Student: The target is peptide methionine sulfoxide reductase MsrA from Alphaproteobacteria: MKNYFLHTLLYALIVFLPQLTLASERIAYFGGGCFWCTEADFAKIAGVQDVVSGYMGGHVVNPAYTDVSKGTTGHYEIVKVVYDDKKVSFENLVQAFWRMIDPTDGDGSFCDRGQQYSSVIFYNSDRQKLVSTKALKALDASGKFLKPVATKVLAAEAFYPAEEHHQNYAKKNPIRYKFYRSRCGRDDFINQHWKGDDKVYR

The starting nanobody, numbered sequentially along its chain, is: EVQLVESGGGQVETGGSLRLSCQASGSIFSRLIMAWFRQRPGKEREFVATITPVNLKTTYGSSVKGRFTISRDNAKSTVYLQMNSLKPEDTAVYYCYAINEGEDSWGQGTQVTVSS

Structure prediction before any mutation:
Amino acid sequence: MKNYFLHTLLYALIVFLPQLTLASERIAYFGGGCFWCTEADFAKIAGVQDVVSGYMGGHVVNPAYTDVSKGTTGHYEIVKVVYDDKKVSFENLVQAFWRMIDPTDGDGSFCDRGQQYSSVIFYNSDRQKLVSTKALKALDASGKFLKPVATKVLAAEAFYPAEEHHQNYAKKNPIRYKFYRSRCGRDDFINQHWKGDDKVYR
Amino acid sequence: EVQLVESGGGQVETGGSLRLSCQASGSIFSRLIMAWFRQRPGKEREFVATITPVNLKTTYGSSVKGRFTISRDNAKSTVYLQMNSLKPEDTAVYYCYAINEGEDSWGQGTQVTVSS
Repeated sequence: MKNYFLHTLLYALIVFLPQLTLASERIAYFGGGCFWCTEADFAKIAGVQDVVSGYMGGHVVNPAYTDVSKGTTGHYEIVKVVYDDKKVSFENLVQAFWRMIDPTDGDGSFCDRGQQYSSVIFYNSDRQKLVSTKALKALDASGKFLKPVATKVLAAEAFYPAEEHHQNYAKKNPIRYKFYRSRCGRDDFINQHWKGDDKVYR
Repeated sequence: EVQLVESGGGQVETGGSLRLSCQASGSIFSRLIMAWFRQRPGKEREFVATITPVNLKTTYGSSVKGRFTISRDNAKSTVYLQMNSLKPEDTAVYYCYAINEGEDSWGQGTQVTVSS
């Protein structure tokens, strides 16, 4: 009786552990400023299955956009990236991420000021932590930027999806998005530092 | 939500100057991209100028570049359009526009008429 129960619990634990690990490796969390822009950029990557705009890292449960945008919740604007790890690796997602942002801006992103718009990687496994930390150190050591890399690498917390009108904004509002996107110097900054290298992941 | 009130429109002779103002309220002005658009008689609304909130980058429509200057005063929550060397084809209703991630808004417009 006790030996059967112990073997059953061990077998069930082994079965659940592999499935949980695989599920964690197919989800990545990035904050790159305005999540309209970050969502649109990740959605272009082959092997990305879905991108959901939302909030993470703050002390307010189930926050509203208006409170996050004030900078009073501790949350970052982030995207949840769902990806096929047979088509794109987490390493490749991190490399693409560097080509979407100003990683030296510790107080915002382009036109958007405040911690909620600063860059962050939220890791959900020890492997993602190691990859993110290594990639950050390599970028900082590369001499590509004149200032130190300010991107945070933090443990993932509860993800709160943003309001529906924020989801797929670029697709739903292409003219307004194009006007917004083109004005704050994101694309100019990327072109200045990467000179078309950003297209490797598009 | 953002409210926008334009002023400074009116009638002016060819070659003259006008300064338009747009005062914003109901939002944090220093987070808004500010722009001017215009609608000429019988035409679609067209882009005139824009200014970013942080690095103050300006961009102009090709028909107004070199003649018009956009500026902003964050302390007064106001964007300006200095229009010099005005031509009859600059006759239009001029609209203030504001956008950031969370909102966008149009003003009601102000008429500019450039006489021959």

Tutor: Every structure and binding outcome here is a prediction from modeling, not a measurement.

Student: How would you describe the impact of T to Y at binder position 50?

Tutor: Strongly negative, the prediction says. T50, in CDR2, rests against the target's R183, while the tyrosine mutant has no reliable bound arrangement. The ring is probably too large for that space.

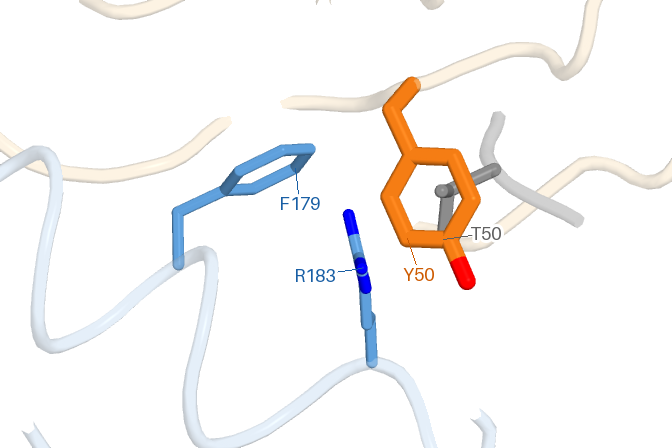
T to Y at position 50 near target F179 and R183, with the old side chain gray, the new one orange and target residues blue. These views use one predicted model apiece and draw its polar contacts as dashes; the text goes by what most predictions agree on, which may be fewer bonds.

Student: Would G to A at position 102 tighten or loosen the grip on the target?

Tutor: Loosen it considerably, as modeled. The backbone of G102, in CDR3, hydrogen-bonds to the target's Y65. Alanine touches Y65 but loses that bond. Glycine allows backbone shapes that other residues resist, and this loop may need one.

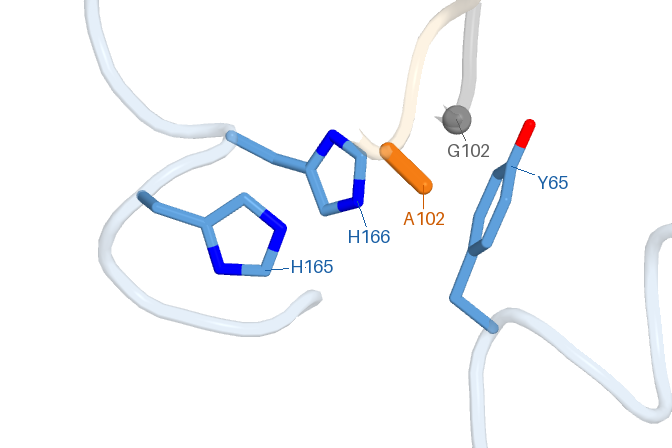
G to A at position 102, with target Y65, H165 and H166.

Student: If A to P at position 35 goes into the binder, is the complex more or less stable?

Tutor: Much less stable, by prediction. The binder's A35, in CDR1, only grazes target F179, yet proline leaves no convincing pose. Proline restricts the backbone and lacks an amide hydrogen, so it may disturb the nanobody's own fold.

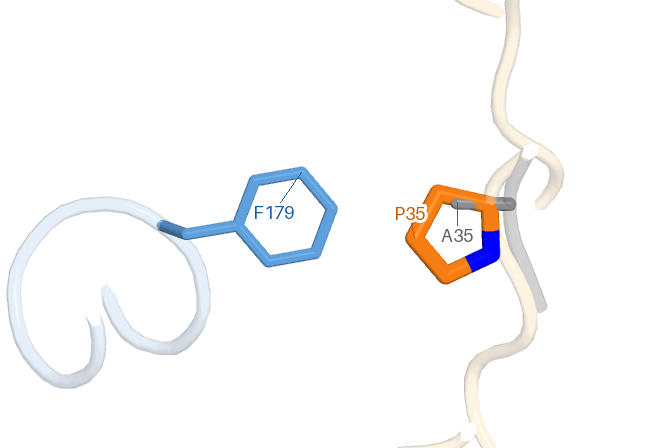
A to P at position 35, overlaid on the earlier design's pose, with target F179.

Student: What is the impact of R to Q at position 31?

Tutor: Negative, in the prediction. R31, in CDR1, hydrogen-bonds to the backbone of target S69, which the shorter glutamine merely brushes. The binder's F47 also loses contact with target R183, and its T52 with target C184, suggesting that the effect spreads.

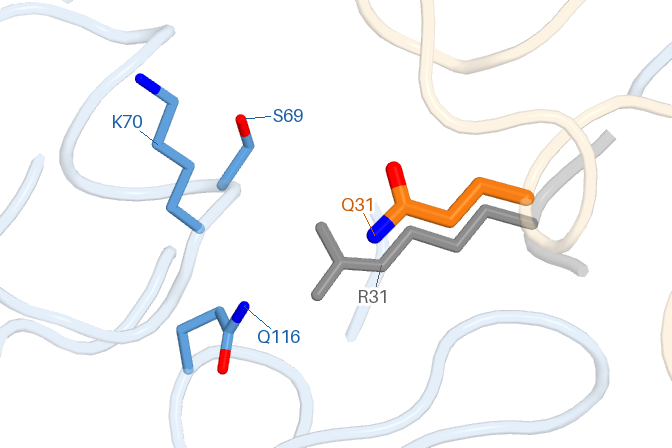
R to Q at position 31, with target S69, K70 and Q116.

Student: Does I to L at position 99 tighten or loosen the grip?

Tutor: It is expected to loosen it sharply. I99, in CDR3, nestles against target R176, F179 and Y180, and with leucine the binder finds no dependable placement. Both are hydrophobic and equal in size, so the position of the branch probably matters.

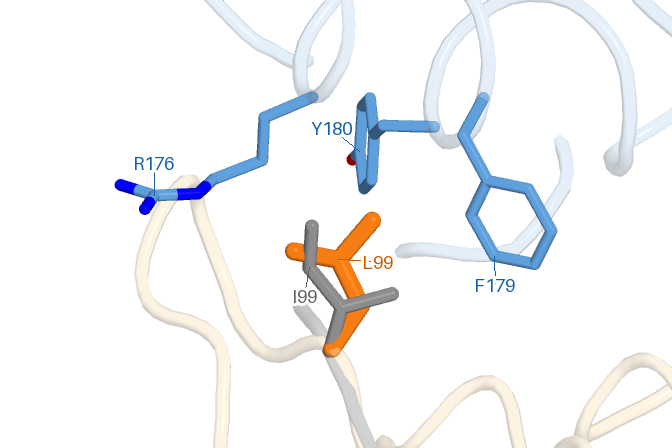
I to L at position 99, overlaid on the earlier design's pose, with target R176, F179 and Y180.

Student: With I to R at position 33, is the complex more or less stable?

Tutor: Far less stable, as computed. I33, in CDR1, lies against target Y180, R183 and C184. The arginine mutant yields no trustworthy pose, plausibly because it forces a long, positive side chain into a snug patch beside another arginine.

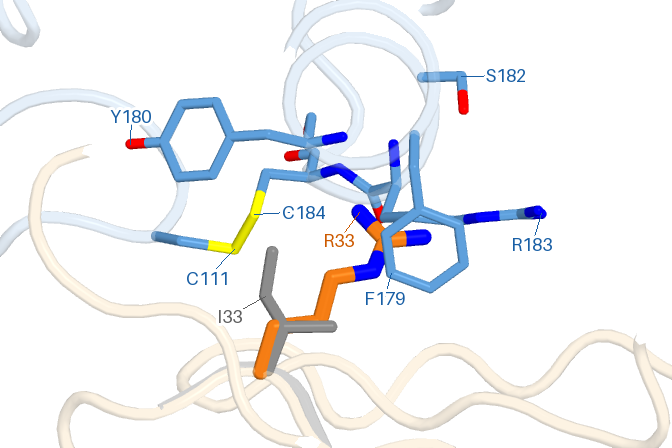
I to R at position 33, overlaid on the earlier design's pose, with target residues including Y180, R183 and C184.

Student: How does L to F at position 32 affect binding?

Tutor: Positively, according to the prediction, so this mutant becomes the current lead. Neither residue at this CDR1 position keeps steady contact with the target, so the contacts don't explain the gain. Phenylalanine might support the loop from within.

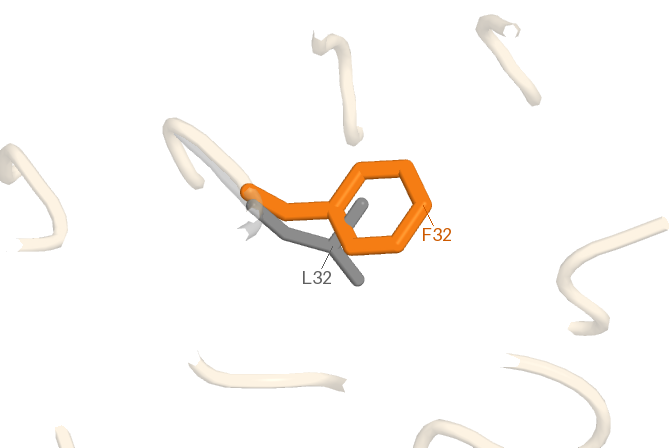
L to F at position 32, with no target residue close enough to be drawn.

Student: Building on F32, would E to R at position 101 tighten or loosen the grip?

Tutor: Loosen it greatly, the modeling suggests. E101, in CDR3, fits against target C34, F35, W36 and Y65, hydrogen-bonding to Y65 and the backbone of F35. It also sits near the target's negative E77, which makes a positive charge look attractive. But arginine gives no credible pose, perhaps because it is bulkier and cannot accept hydrogen bonds as glutamate does.

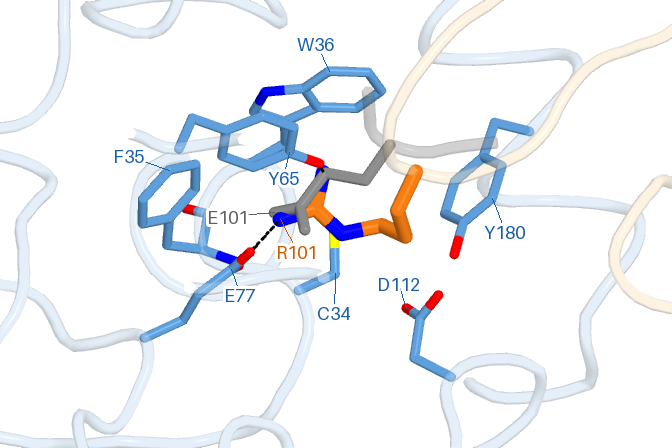
E to R at position 101, with target residues including C34, F35, W36, Y65 and E77.

Student: And is the complex more or less stable with E to K at position 101?

Tutor: Much less stable, again by prediction. Lysine is slimmer than arginine, yet its placement is unresolved too. Together, these mutants suggest that glutamate's fit and hydrogen bonds outweigh any repulsion from the target's E77.

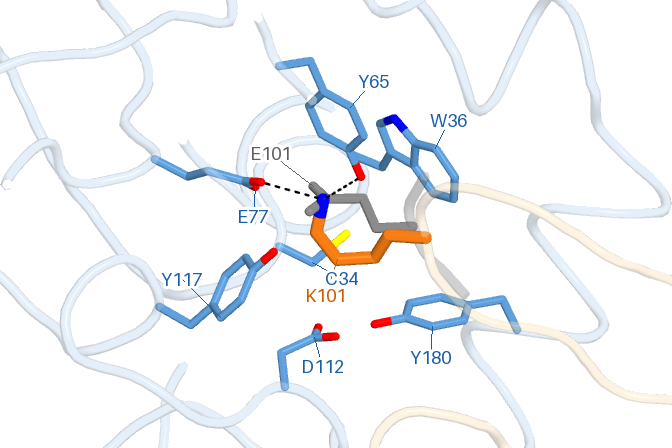
E to K at position 101, with target residues including C34, W36, Y65 and E77.

Student: How would you describe the impact of T to Q at position 52?

Tutor: Positive, as modeled. In the current lead, T52 of CDR2 only skims target R183, whereas glutamine settles against target C111. Its longer, flexible side chain seems to bridge the gap better. Q52 joins F32 in the current lead.

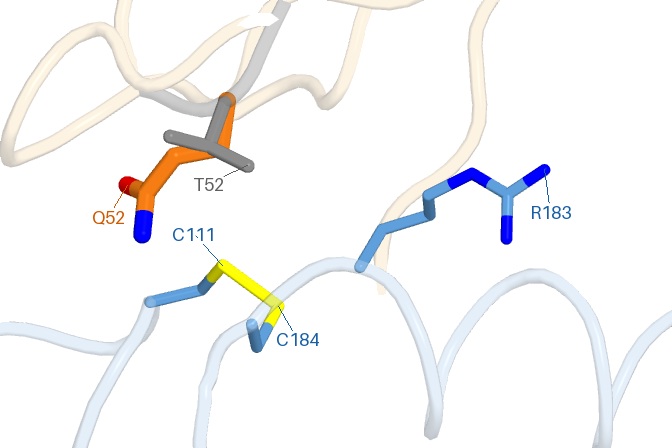
T to Q at position 52, with target C111, R183 and C184.

Student: With Q52 in place, does I to R at position 33 tighten or loosen the grip?

Tutor: The predicted grip is far looser. I33 now touches target C111 as well as Y180, R183 and C184, and arginine again leaves the pose uncertain. The patch appears to favor a compact hydrophobic residue in both backgrounds.

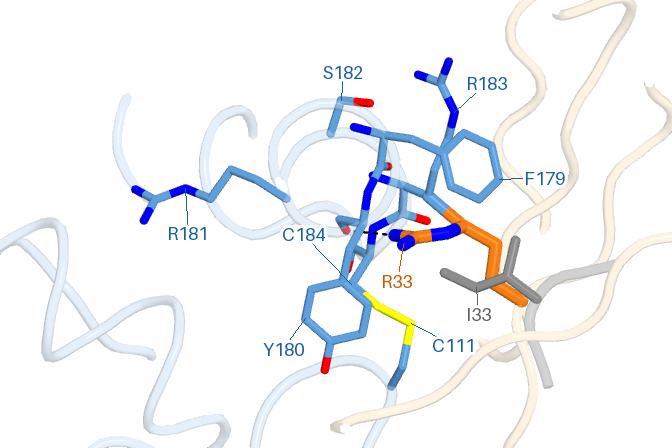
I to R at position 33, with target residues including C111, Y180, R183 and C184.

Student: Would R to Y at position 31 make the complex more or less stable?

Tutor: Far less stable, the prediction indicates. The hydrogen bond to the backbone of target S69 disappears, and tyrosine makes no lasting contact. The binder's Q52 gains contact with target R183 and C184, including a hydrogen bond to the R183 backbone, but that doesn't compensate. Since glutamine also loses the S69 bond, arginine's reach and hydrogen-donating tip probably matter.

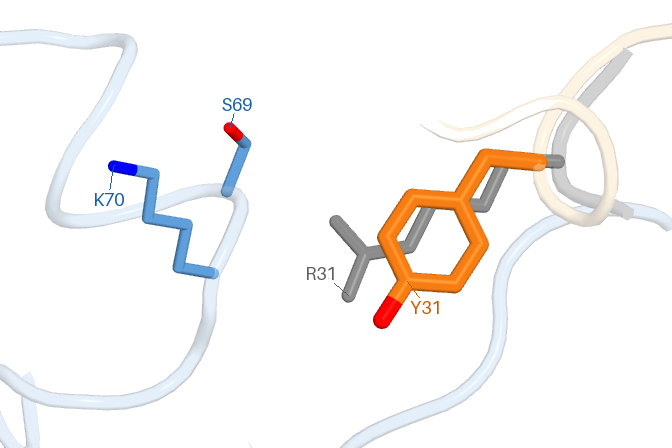
R to Y at position 31, with target S69 and K70.

Student: What impact does N to Q at position 100 have?

Tutor: A negative one, as computed. Either residue at this CDR3 position just brushes target W36 and Y180, but the neighboring contacts change. The binder's G102 loses its hydrogen bond to target Y65, and its Q52 leaves target C111 for R183 and C184, bonding to the R183 backbone. The extra length may nudge the loop out of position.

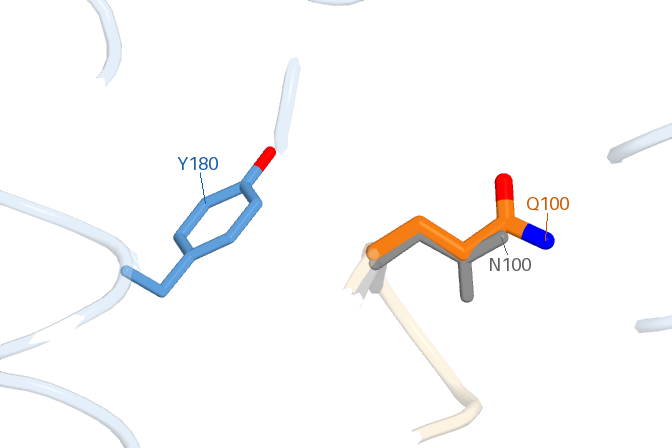
N to Q at position 100, with target Y180.

Student: Would D to E at position 104 tighten or loosen the grip?

Tutor: Loosen it a great deal, in the prediction. D104, in CDR3, lies against target R176 and forms a salt bridge with it. Glutamate does the same, so the contacts don't account for the drop. Keeping a charge pair is no guarantee of an equally good design.

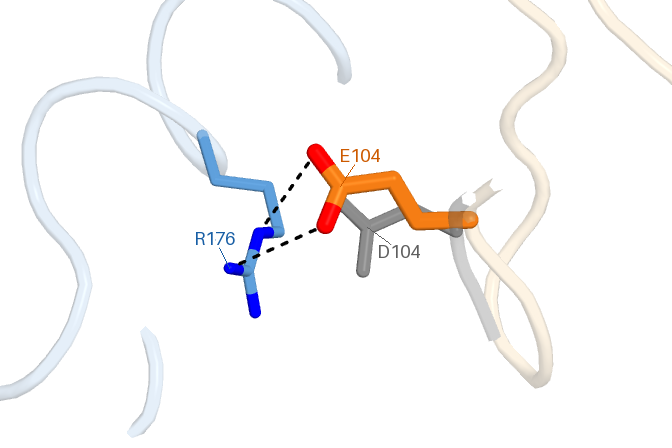
D to E at position 104, with target R176.

Student: If Q to W at position 52 goes in, is the complex more or less stable?

Tutor: It is predicted to be much less stable. Tryptophan gives up glutamine's contact with target C111 and lies against R183, C184 and G185 instead. The rigid ring may fit poorly where a flexible polar chain can adapt.

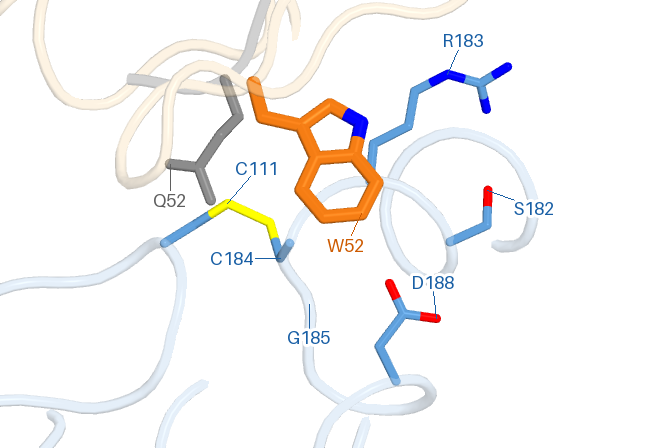
Q to W at position 52, with target residues including C111, R183, C184 and G185.

Student: How would you describe the impact of T to S at position 50?

Tutor: Positive, by prediction, and the mutation is kept. Threonine simply rests against target R183, while serine hydrogen-bonds to it. Dropping the methyl group may let the hydroxyl turn toward the arginine, and a tight space would also fit the tyrosine result.

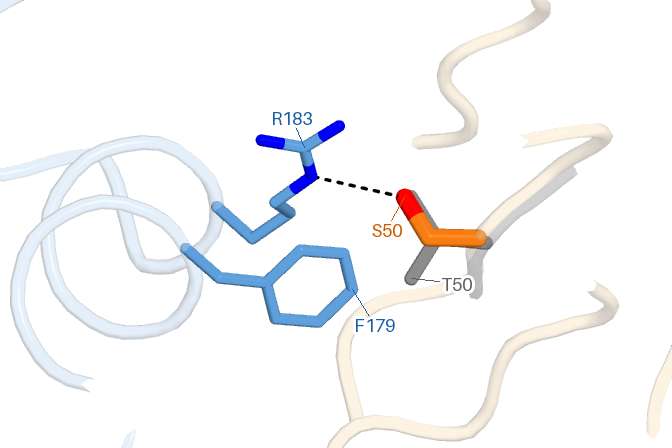
T to S at position 50, with target F179 and R183.

Student: Which design comes out best overall?

Tutor: The one combining L to F at position 32, T to Q at position 52 and T to S at position 50. Its predicted binding is far better than the starting design's, with a confidently modeled interface in which Q52 also hydrogen-bonds to the backbone of target C184.

Its sequence is: EVQLVESGGGQVETGGSLRLSCQASGSIFSRFIMAWFRQRPGKEREFVASIQPVNLKTTYGSSVKGRFTISRDNAKSTVYLQMNSLKPEDTAVYYCYAINEGEDSWGQGTQVTVSS

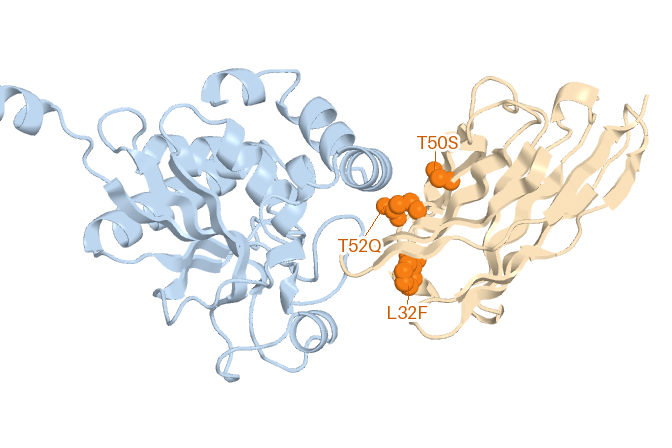
The final complex, with the target pale blue, the binder pale orange and side chains that differ from the start as orange spheres.

Student: So what does this target want from a binder?

Tutor: The predictions favor close-fitting hydrophobic residues against the target's helical stretch from R176 to C184. The binder's I33 and I99 supply that, while its F37, F47 and Y97, which go unmutated, add aromatic contact with target F179.

Around that patch, they favor specific polar partners: arginine at binder position 31 for the target's S69 backbone, a small serine at 50 for R183, a flexible glutamine at 52 for C111 and C184, and aspartate at 104 for R176. The binder's K57, also untested, pairs with target D188. In CDR3, glutamate at 101 hydrogen-bonds to target F35 and Y65, and glycine at 102 to Y65. Phenylalanine is preferred over leucine at 32, apparently for an indirect reason.

They disfavor large rings at binder positions 31, 50 and 52, positive charges at 33 and 101, and proline at 35. Even conservative mutations at 99, 100, 102 and 104 weaken predicted binding, so CDR3 seems to need its exact shape as much as its chemistry.